# Substitutions in a nanobody against a PepSY domain protein

Our target is a PepSY domain-containing protein from Acidobacteriota: MSFNKDTAAKKAMEDLATRLGVDEGGIETRSVDEKDFPDMSLGAPAEGEMSASMISSGWVIKLGADGKGYEYRADKYQLRLVDFEGTNHVVVS

Our starting binder is this nanobody: EVQLVESGGGLVQPGGSLRLSCAASGFDFDDGFMSWVRQAPGKGLEWVAVIKLDTGEKDYVDSVKGRFTISRDNAKKSLYLQMNSLRAEDTAVYYCARNGPVFPPGDDDSFGVRGQGTLVTVSS

Here is the predicted structure of the unmutated complex.
């Protein structure tokens, strides 16, 4: 039930490939950086969601596909896709 | 298998106090989150409080801040809710829950494992 840096990045690549309808080979990992987030929504709340105001330590995962950049955020409990087509998405929680 | 058993509910007058307990088994009680949620008659589940088991960091829904205190004892695998200054609107079945770090929108069943609950009735 918990991510590490590598498993979070792998799940992010799988999710983006599915959303874009492309093979994972077409997705580039641009960076995976440690970050302390301001709350348990990782600063990227989904619509209608409630979260605790606790600092969460995790990762910002930046991916590339077809010249476009995409951002995921994770901690050991969850994975989120940030500002994809105008909204945030909880991918895994 | 995760199991959670709530106790400590009862009938109390407005302004009174109760302490709820939750006995947990089937997982290591040292990481992740535990919550209290409640369901008032005829209403959906409402998140009340959450605690991070390793650090003891906690947060509350606004309507109970200053009146309720969540706590845990990791050695006893127990979660507690001290409820003070109780009001009629606190009347509900209270459940402890093992959940992820956020509460989804109200149409999602993401609370996972919770016990059968303990009834708190606040009435004159």
């Amino acid at each position: 039930m918990s991510f590490n840096k590598d498993t979070a990045a792998k799940k992010a690549m799988e999710d983006l490939a599915t959303r874009l309808g492309v093979d994972e080979g077409g997705i580039e990992t641009r960076s995976v950086d440690e970050k302390d987030f301001p709350d348990m929504s990782l600063g990227a709340p989904a619509e209608g969601e409630m979260s605790a105001s606790m600092i969460s330590s995790g990762w910002v995962i930046k991916l590339g596909a077809d010249g476009k950049g995409y951002e995921y955020r994770a901690d050991k409990y969850q994975l989120r896709l940030v500002d994809f087509e105008g909204t945030n998405h909880v991918v895994v929680s | 298998e995760v199991q959670l058993v709530e106790s400590g509910g009862g009938l109390v007058q407005p302004g009174g106090s109760l302490r709820l307990s939750c006995a947990a088994s089937g997982f290591d009680f040292d990481d992740g989150f535990m919550s209290w949620v409640r369901q008032a008659p005829g209403k959906g589940l409402e998140w009340v409080a959450v605690i991070k088991l390793d650090t003891g960091e906690k947060d509350y829904v606004d309507s109970v801040k200053g009146r309720f205190t969540i706590s845990r004892d990791n050695a006893k695998k127990s979660l507690y809710l001290q409820m003070n200054s109780l009001r009629a609107e606190d009347t509900a079945v209270y459940y402890c829950a093992r959940n992820g770090p956020v509460f989804p929108p109200g149409d999602d069943d993401s609370f996972g494992v919770r016990g059968q609950g303990t009834l708190v009735t606040v009435s004159s």

The site lies mostly on target loops, which supply M40, the stretch from G48 to S56, and K76 and Y77, with Q78, R80 and V90 on strands. We number each chain sequentially, without an antibody scheme. Every structure and outcome here is computed, and none has been checked by experiment. We compare each mutant with the template, the best design so far.

## 1. F33K

We begin in CDR1, where F33 rests against target M40, M54 and Y77. With lysine there, predicted binding is sharply reduced. No reliable binding geometry emerges, probably because a charged side chain suits this greasy patch poorly.

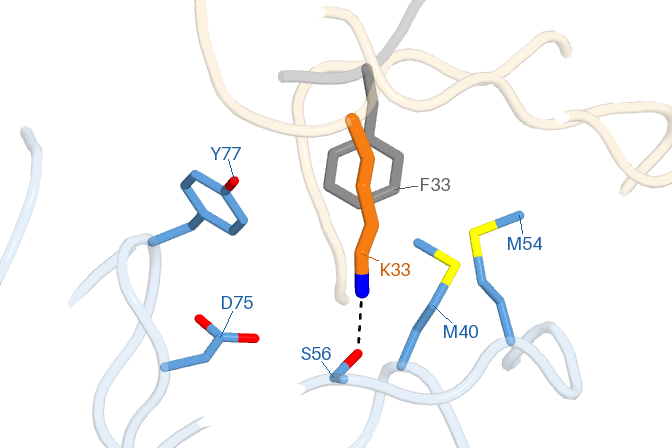
F33K near target M40, M54 and Y77, with the old side chain gray, the new one orange and target residues blue. Here and below, any dashes link polar atoms that lie close in one sampled model; some don't hold up in repeat predictions, and the text doesn't count them.

## 2. D31Y and G32A

D31 forms a salt bridge with target K76 and a hydrogen bond to target Y77, which G32 just grazes. This mutant is predicted to bind far more weakly, and its position on the target is uncertain. Losing the charge pair could be responsible, as could crowding at the glycine.

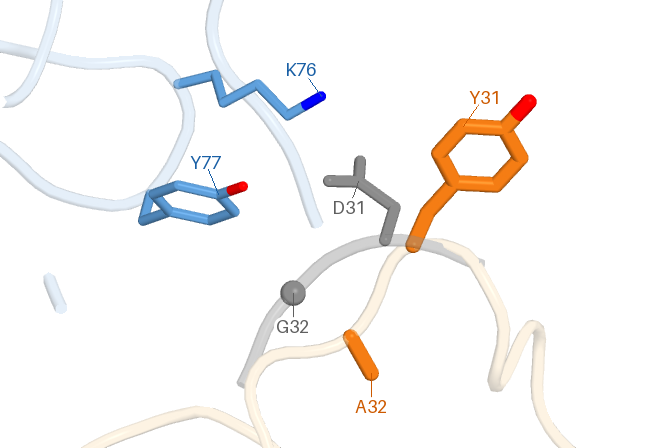
D31Y and G32A, laid onto the template's pose, beside target K76 and Y77.

## 3. D31S and F33L

Here we replace both the acid that pairs with target K76 and the ring that meets target M40, M54 and Y77. Predicted affinity decreases, and the mutant cannot be placed reliably. Serine lacks the charge and leucine the flat aromatic face, so either may contribute.

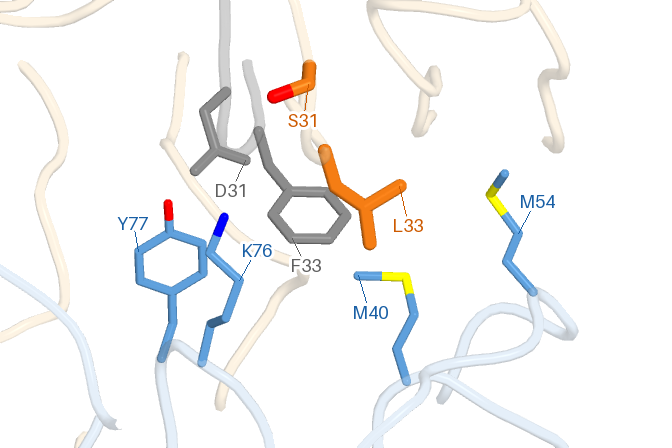
D31S and F33L with target M40, M54, K76 and Y77.

## 4. P104I

In CDR3, P104 makes no consistent contact with the target. Isoleucine is predicted to boost binding, and this mutant becomes the template. I104 lies against target E49, while binder V50 gains contact with target M40, and binder V102 with target V90. Isoleucine plausibly adds packing surface and frees the loop to settle.

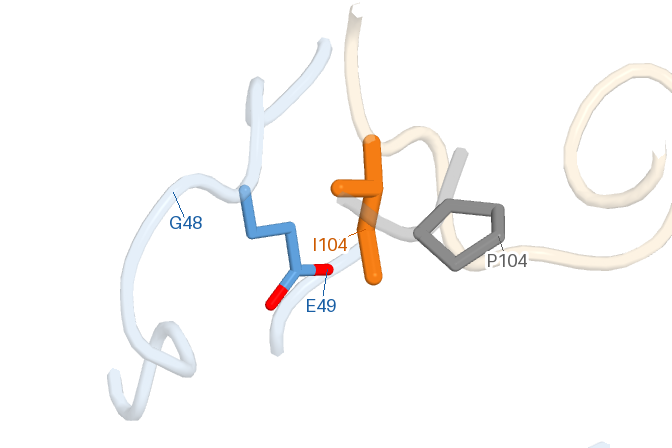
P104I beside target G48 and E49.

## 5. V102P and I104P

Both V102 and I104 touch target E49, and V102 also reaches target V90. With two prolines, predicted affinity decreases steeply, and no dependable pose is found. The starting design docks with P104 in place, so we suspect that P102 constrains the loop badly.

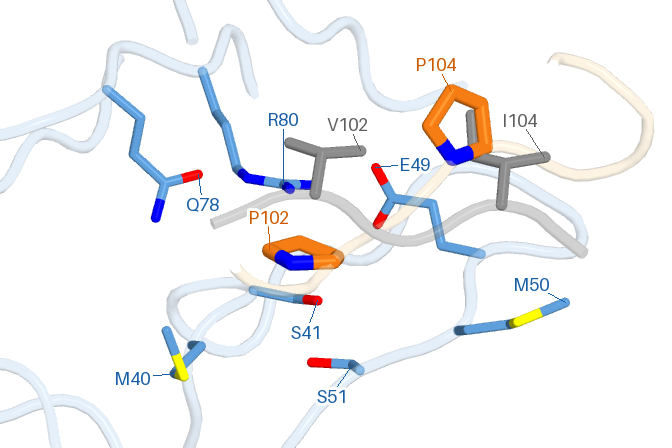
V102P and I104P near target E49, M50, Q78 and R80.

## 6. D54E and F103M

D54 in CDR2 only brushes target Y77, and F103 in CDR3 shares a backbone hydrogen bond with target M50. Predicted binding is improved, so both substitutions enter the template. E54 makes a salt bridge with target K76 and a hydrogen bond to target Y77. M103 keeps the backbone bond and nestles against target M40 and M50. Longer reach and a flexible hydrophobic chain may both help, but we cannot divide the credit.

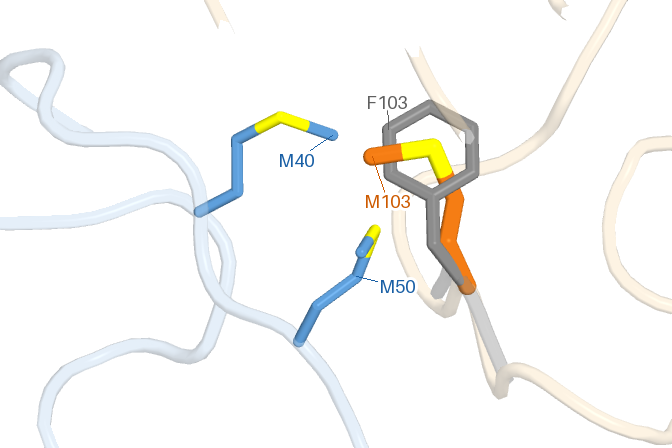
F103M with target M40 and M50.

## 7. V50A

Binder V50, in CDR2, sits against target M40. Trimming it to alanine is predicted to diminish binding greatly. A50 merely grazes target M54, binder E54 loses its bond to target Y77, and binder I104 leaves target E49. The valine's bulk apparently helps seat the wider interface.

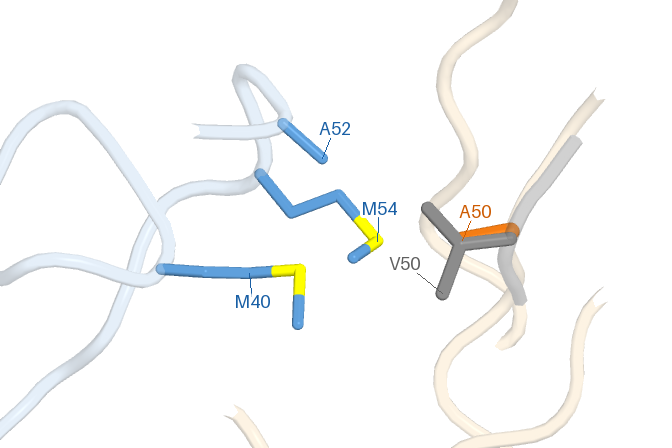
V50A near target M40, A52 and M54.

## 8. D31E and D59Y

D31 bonds with target K76 and Y77, while D59 touches target A52 and S53 and hydrogen-bonds to the latter's backbone. Predicted binding is essentially unchanged, and we keep the template. E31 hardly reaches the old partners, Y59 leans on target M50 and A52, and nearby packing rearranges. New nonpolar contact may offset the lost polar bonds.

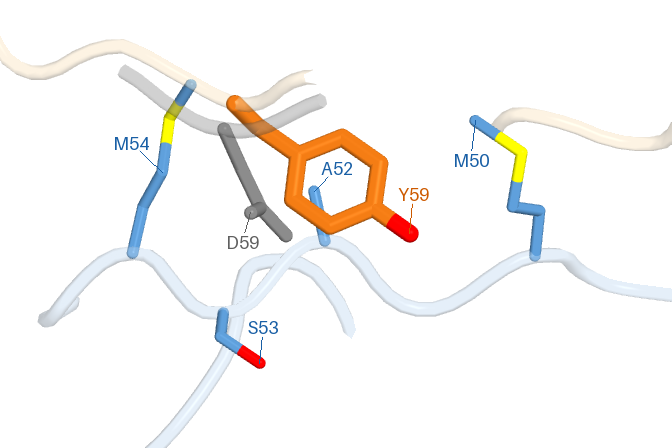
D59Y beside target M50, A52, S53 and M54.

## 9. E57W and I104S

E57 lies along target M54 and bonds to the backbone of target I55, while I104 covers target G48 and E49. Together these substitutions greatly reduce predicted binding, leaving the pose unresolved. Tryptophan may be too bulky, or serine too small to replace isoleucine.

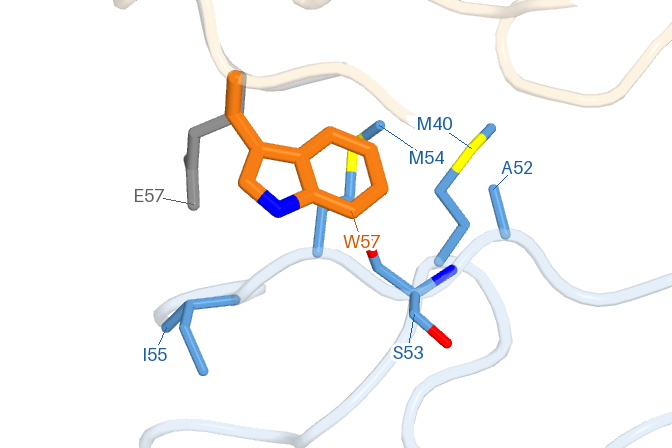
E57W, laid onto the template's pose, near target S53, M54 and I55.

## 10. G32I and M103Q

In this template, the backbone of G32 hydrogen-bonds to target Y77, and M103 contacts target M40 and M50. The mutant is predicted to bind much more weakly and has no convincing placement. A branched residue may not fit where glycine does, and a polar amide may suit the methionines poorly.

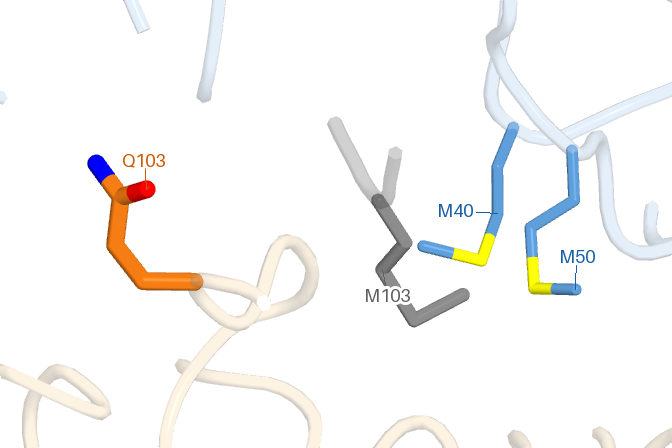
M103Q, laid onto the template's pose, with target M40 and M50.

## 11. E54V and M103F

Now we remove the glutamate that engages target K76 and Y77, and return to phenylalanine where M103 meets target M40 and M50. We see a large decrease in predicted affinity. V54 finds no lasting partner, F103 keeps only the backbone bond, and binder G32 and E57 lose their hydrogen bonds. Both the missing charge and the missing packing probably count.

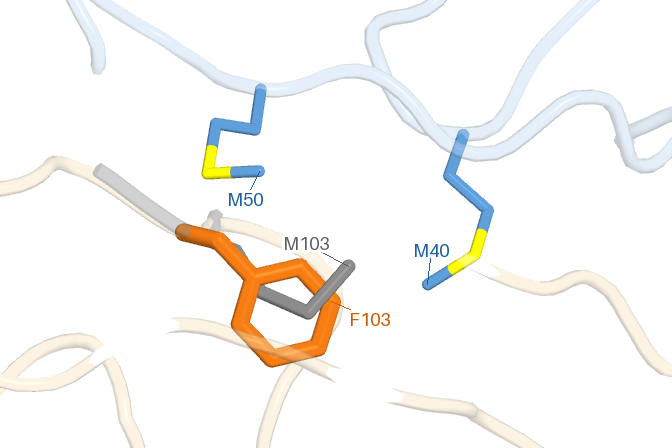
M103F beside target M40 and M50.

## 12. M103H

This time M103, the neighbor of target M40 and M50, changes alone. Predicted binding is strongly reduced. Histidine retains the backbone bond but not the side-chain packing, and binder W47, K52 and E57 lose contacts too. That suggests the methionine side chain itself matters here.

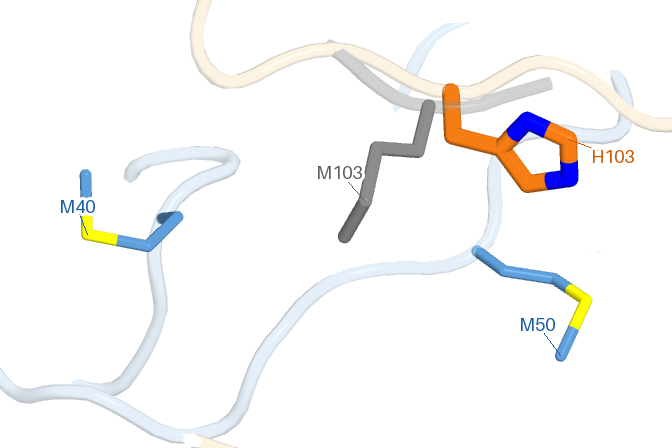
M103H beside target M40 and M50.

## 13. E54L and D59I

Two acids become hydrophobic: E54, which bonds with target K76 and Y77, and D59, which bonds to the backbone of target S53. The pair is predicted to diminish binding substantially. L54 makes no stable contact, and I59 touches target A52, S53 and M54 without the hydrogen bond. Since mutant 8 tolerates losing D59, the loss of E54 is the likelier cause, though it is not isolated.

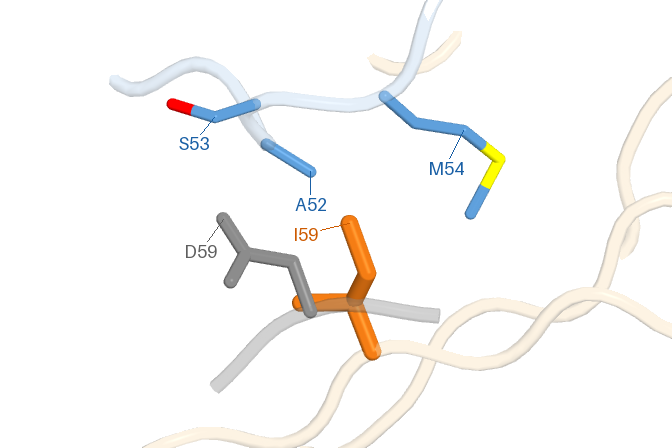
D59I with target A52, S53 and M54.

## 14. V102W

V102 fits against target E49 and V90. With tryptophan, predicted affinity decreases markedly. W102 reaches target M40, E49, S51, Q78 and S93, and binder P101 gains contacts, but binder G32, V50 and K52 each lose an interaction. The large ring seems to win local contact by displacing the other loops.

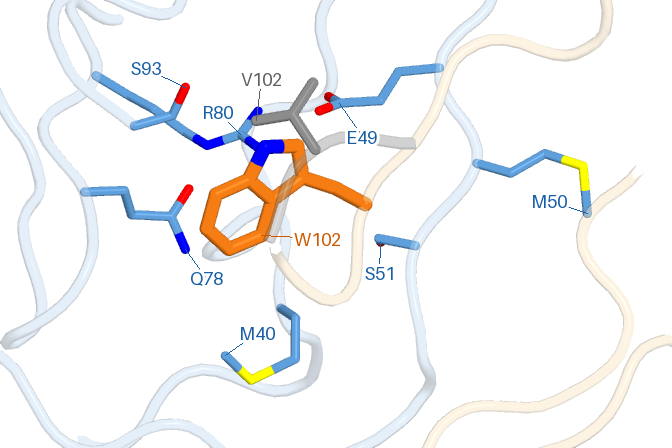
V102W among target M40, E49, S51, Q78 and S93.

## 15. G32Y and I104H

G32 offers its backbone to target Y77, and I104 rests on target G48 and E49. With rings at both positions, the nanobody is predicted to bind far more weakly. We get no trustworthy pose, so contacts cannot explain the result, although crowding at the glycine is plausible.

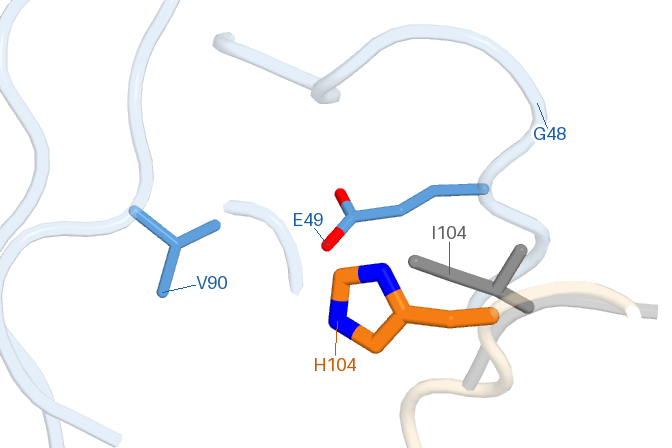
I104H near target G48, E49 and V90.

## 16. G32L and P101D

We again replace the glycine bonded to target Y77, along with P101, which sits against target Y77, Q78 and S93. Predicted binding is severely reduced, with no well-defined complex. Leucine may crowd the tyrosine, or aspartate may bury a charge where proline fits.

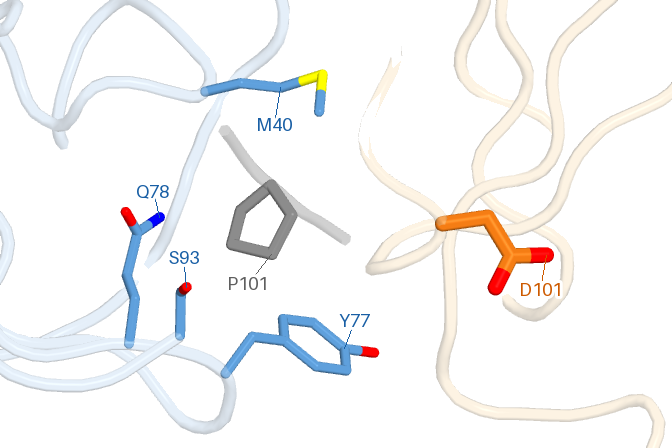
P101D, laid onto the template's pose, near target Y77, Q78 and S93.

## 17. P101Y

Here only P101 changes, beside target Y77, Q78 and S93. Tyrosine is predicted to diminish binding sharply. Y101 contacts target M40 and Y77, but binder E54 loses its bonds to target K76 and Y77, and binder D59 parts from target A52. The extra bulk probably shifts CDR2 away from its partners.

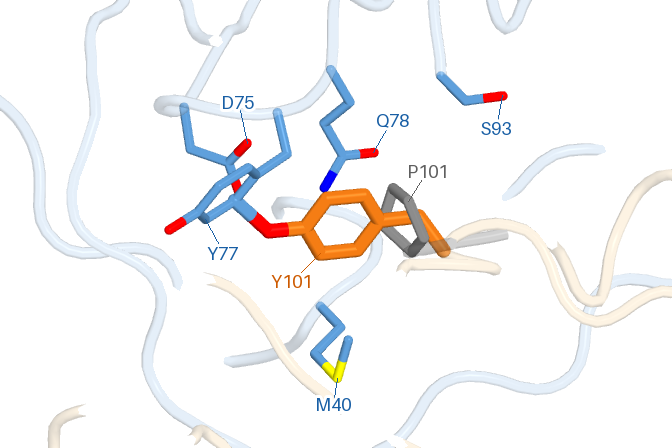
P101Y among target M40, Y77, Q78 and S93.

## What this target wants

The best design is mutant 6, which carries D54E, F103M and P104I and is predicted to bind much more tightly than the start, with a confidently modelled interface: EVQLVESGGGLVQPGGSLRLSCAASGFDFDDGFMSWVRQAPGKGLEWVAVIKLETGEKDYVDSVKGRFTISRDNAKKSLYLQMNSLRAEDTAVYYCARNGPVMIPGDDDSFGVRGQGTLVTVSS

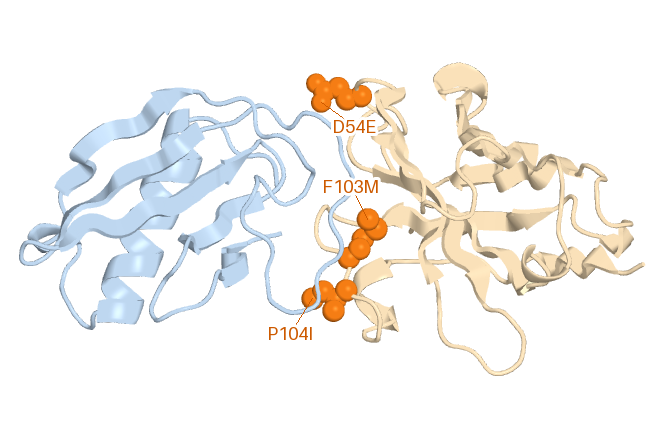
The final complex, with the target pale blue, the binder pale orange and the side chains that differ from the start as orange spheres.

The predictions favor a hydrophobic center over target M40, M50 and M54. The binder supplies it with an aromatic F33, a valine at position 50 and a flexible M103, whose backbone also bonds to target M50. Binder W47, K52 and P105 touch these methionines too, but are never varied.

Around that center, they favor acids at binder positions 31 and 54 facing target K76 and Y77, with aspartate making those bonds at 31 and glutamate at 54. Binder E57 and D59 bond to the target backbone, although D59Y is tolerated alongside D31E. In CDR3, they favor compact P101 and V102, and isoleucine at 104.

They disfavor lysine at binder position 33, alanine at 50, histidine at 103, large rings at 101 or 102, and probably proline at 102. Keeping G32 looks prudent, though it never changes alone. Above all, a larger side chain can add contacts locally and still lower predicted affinity when other loops lose theirs.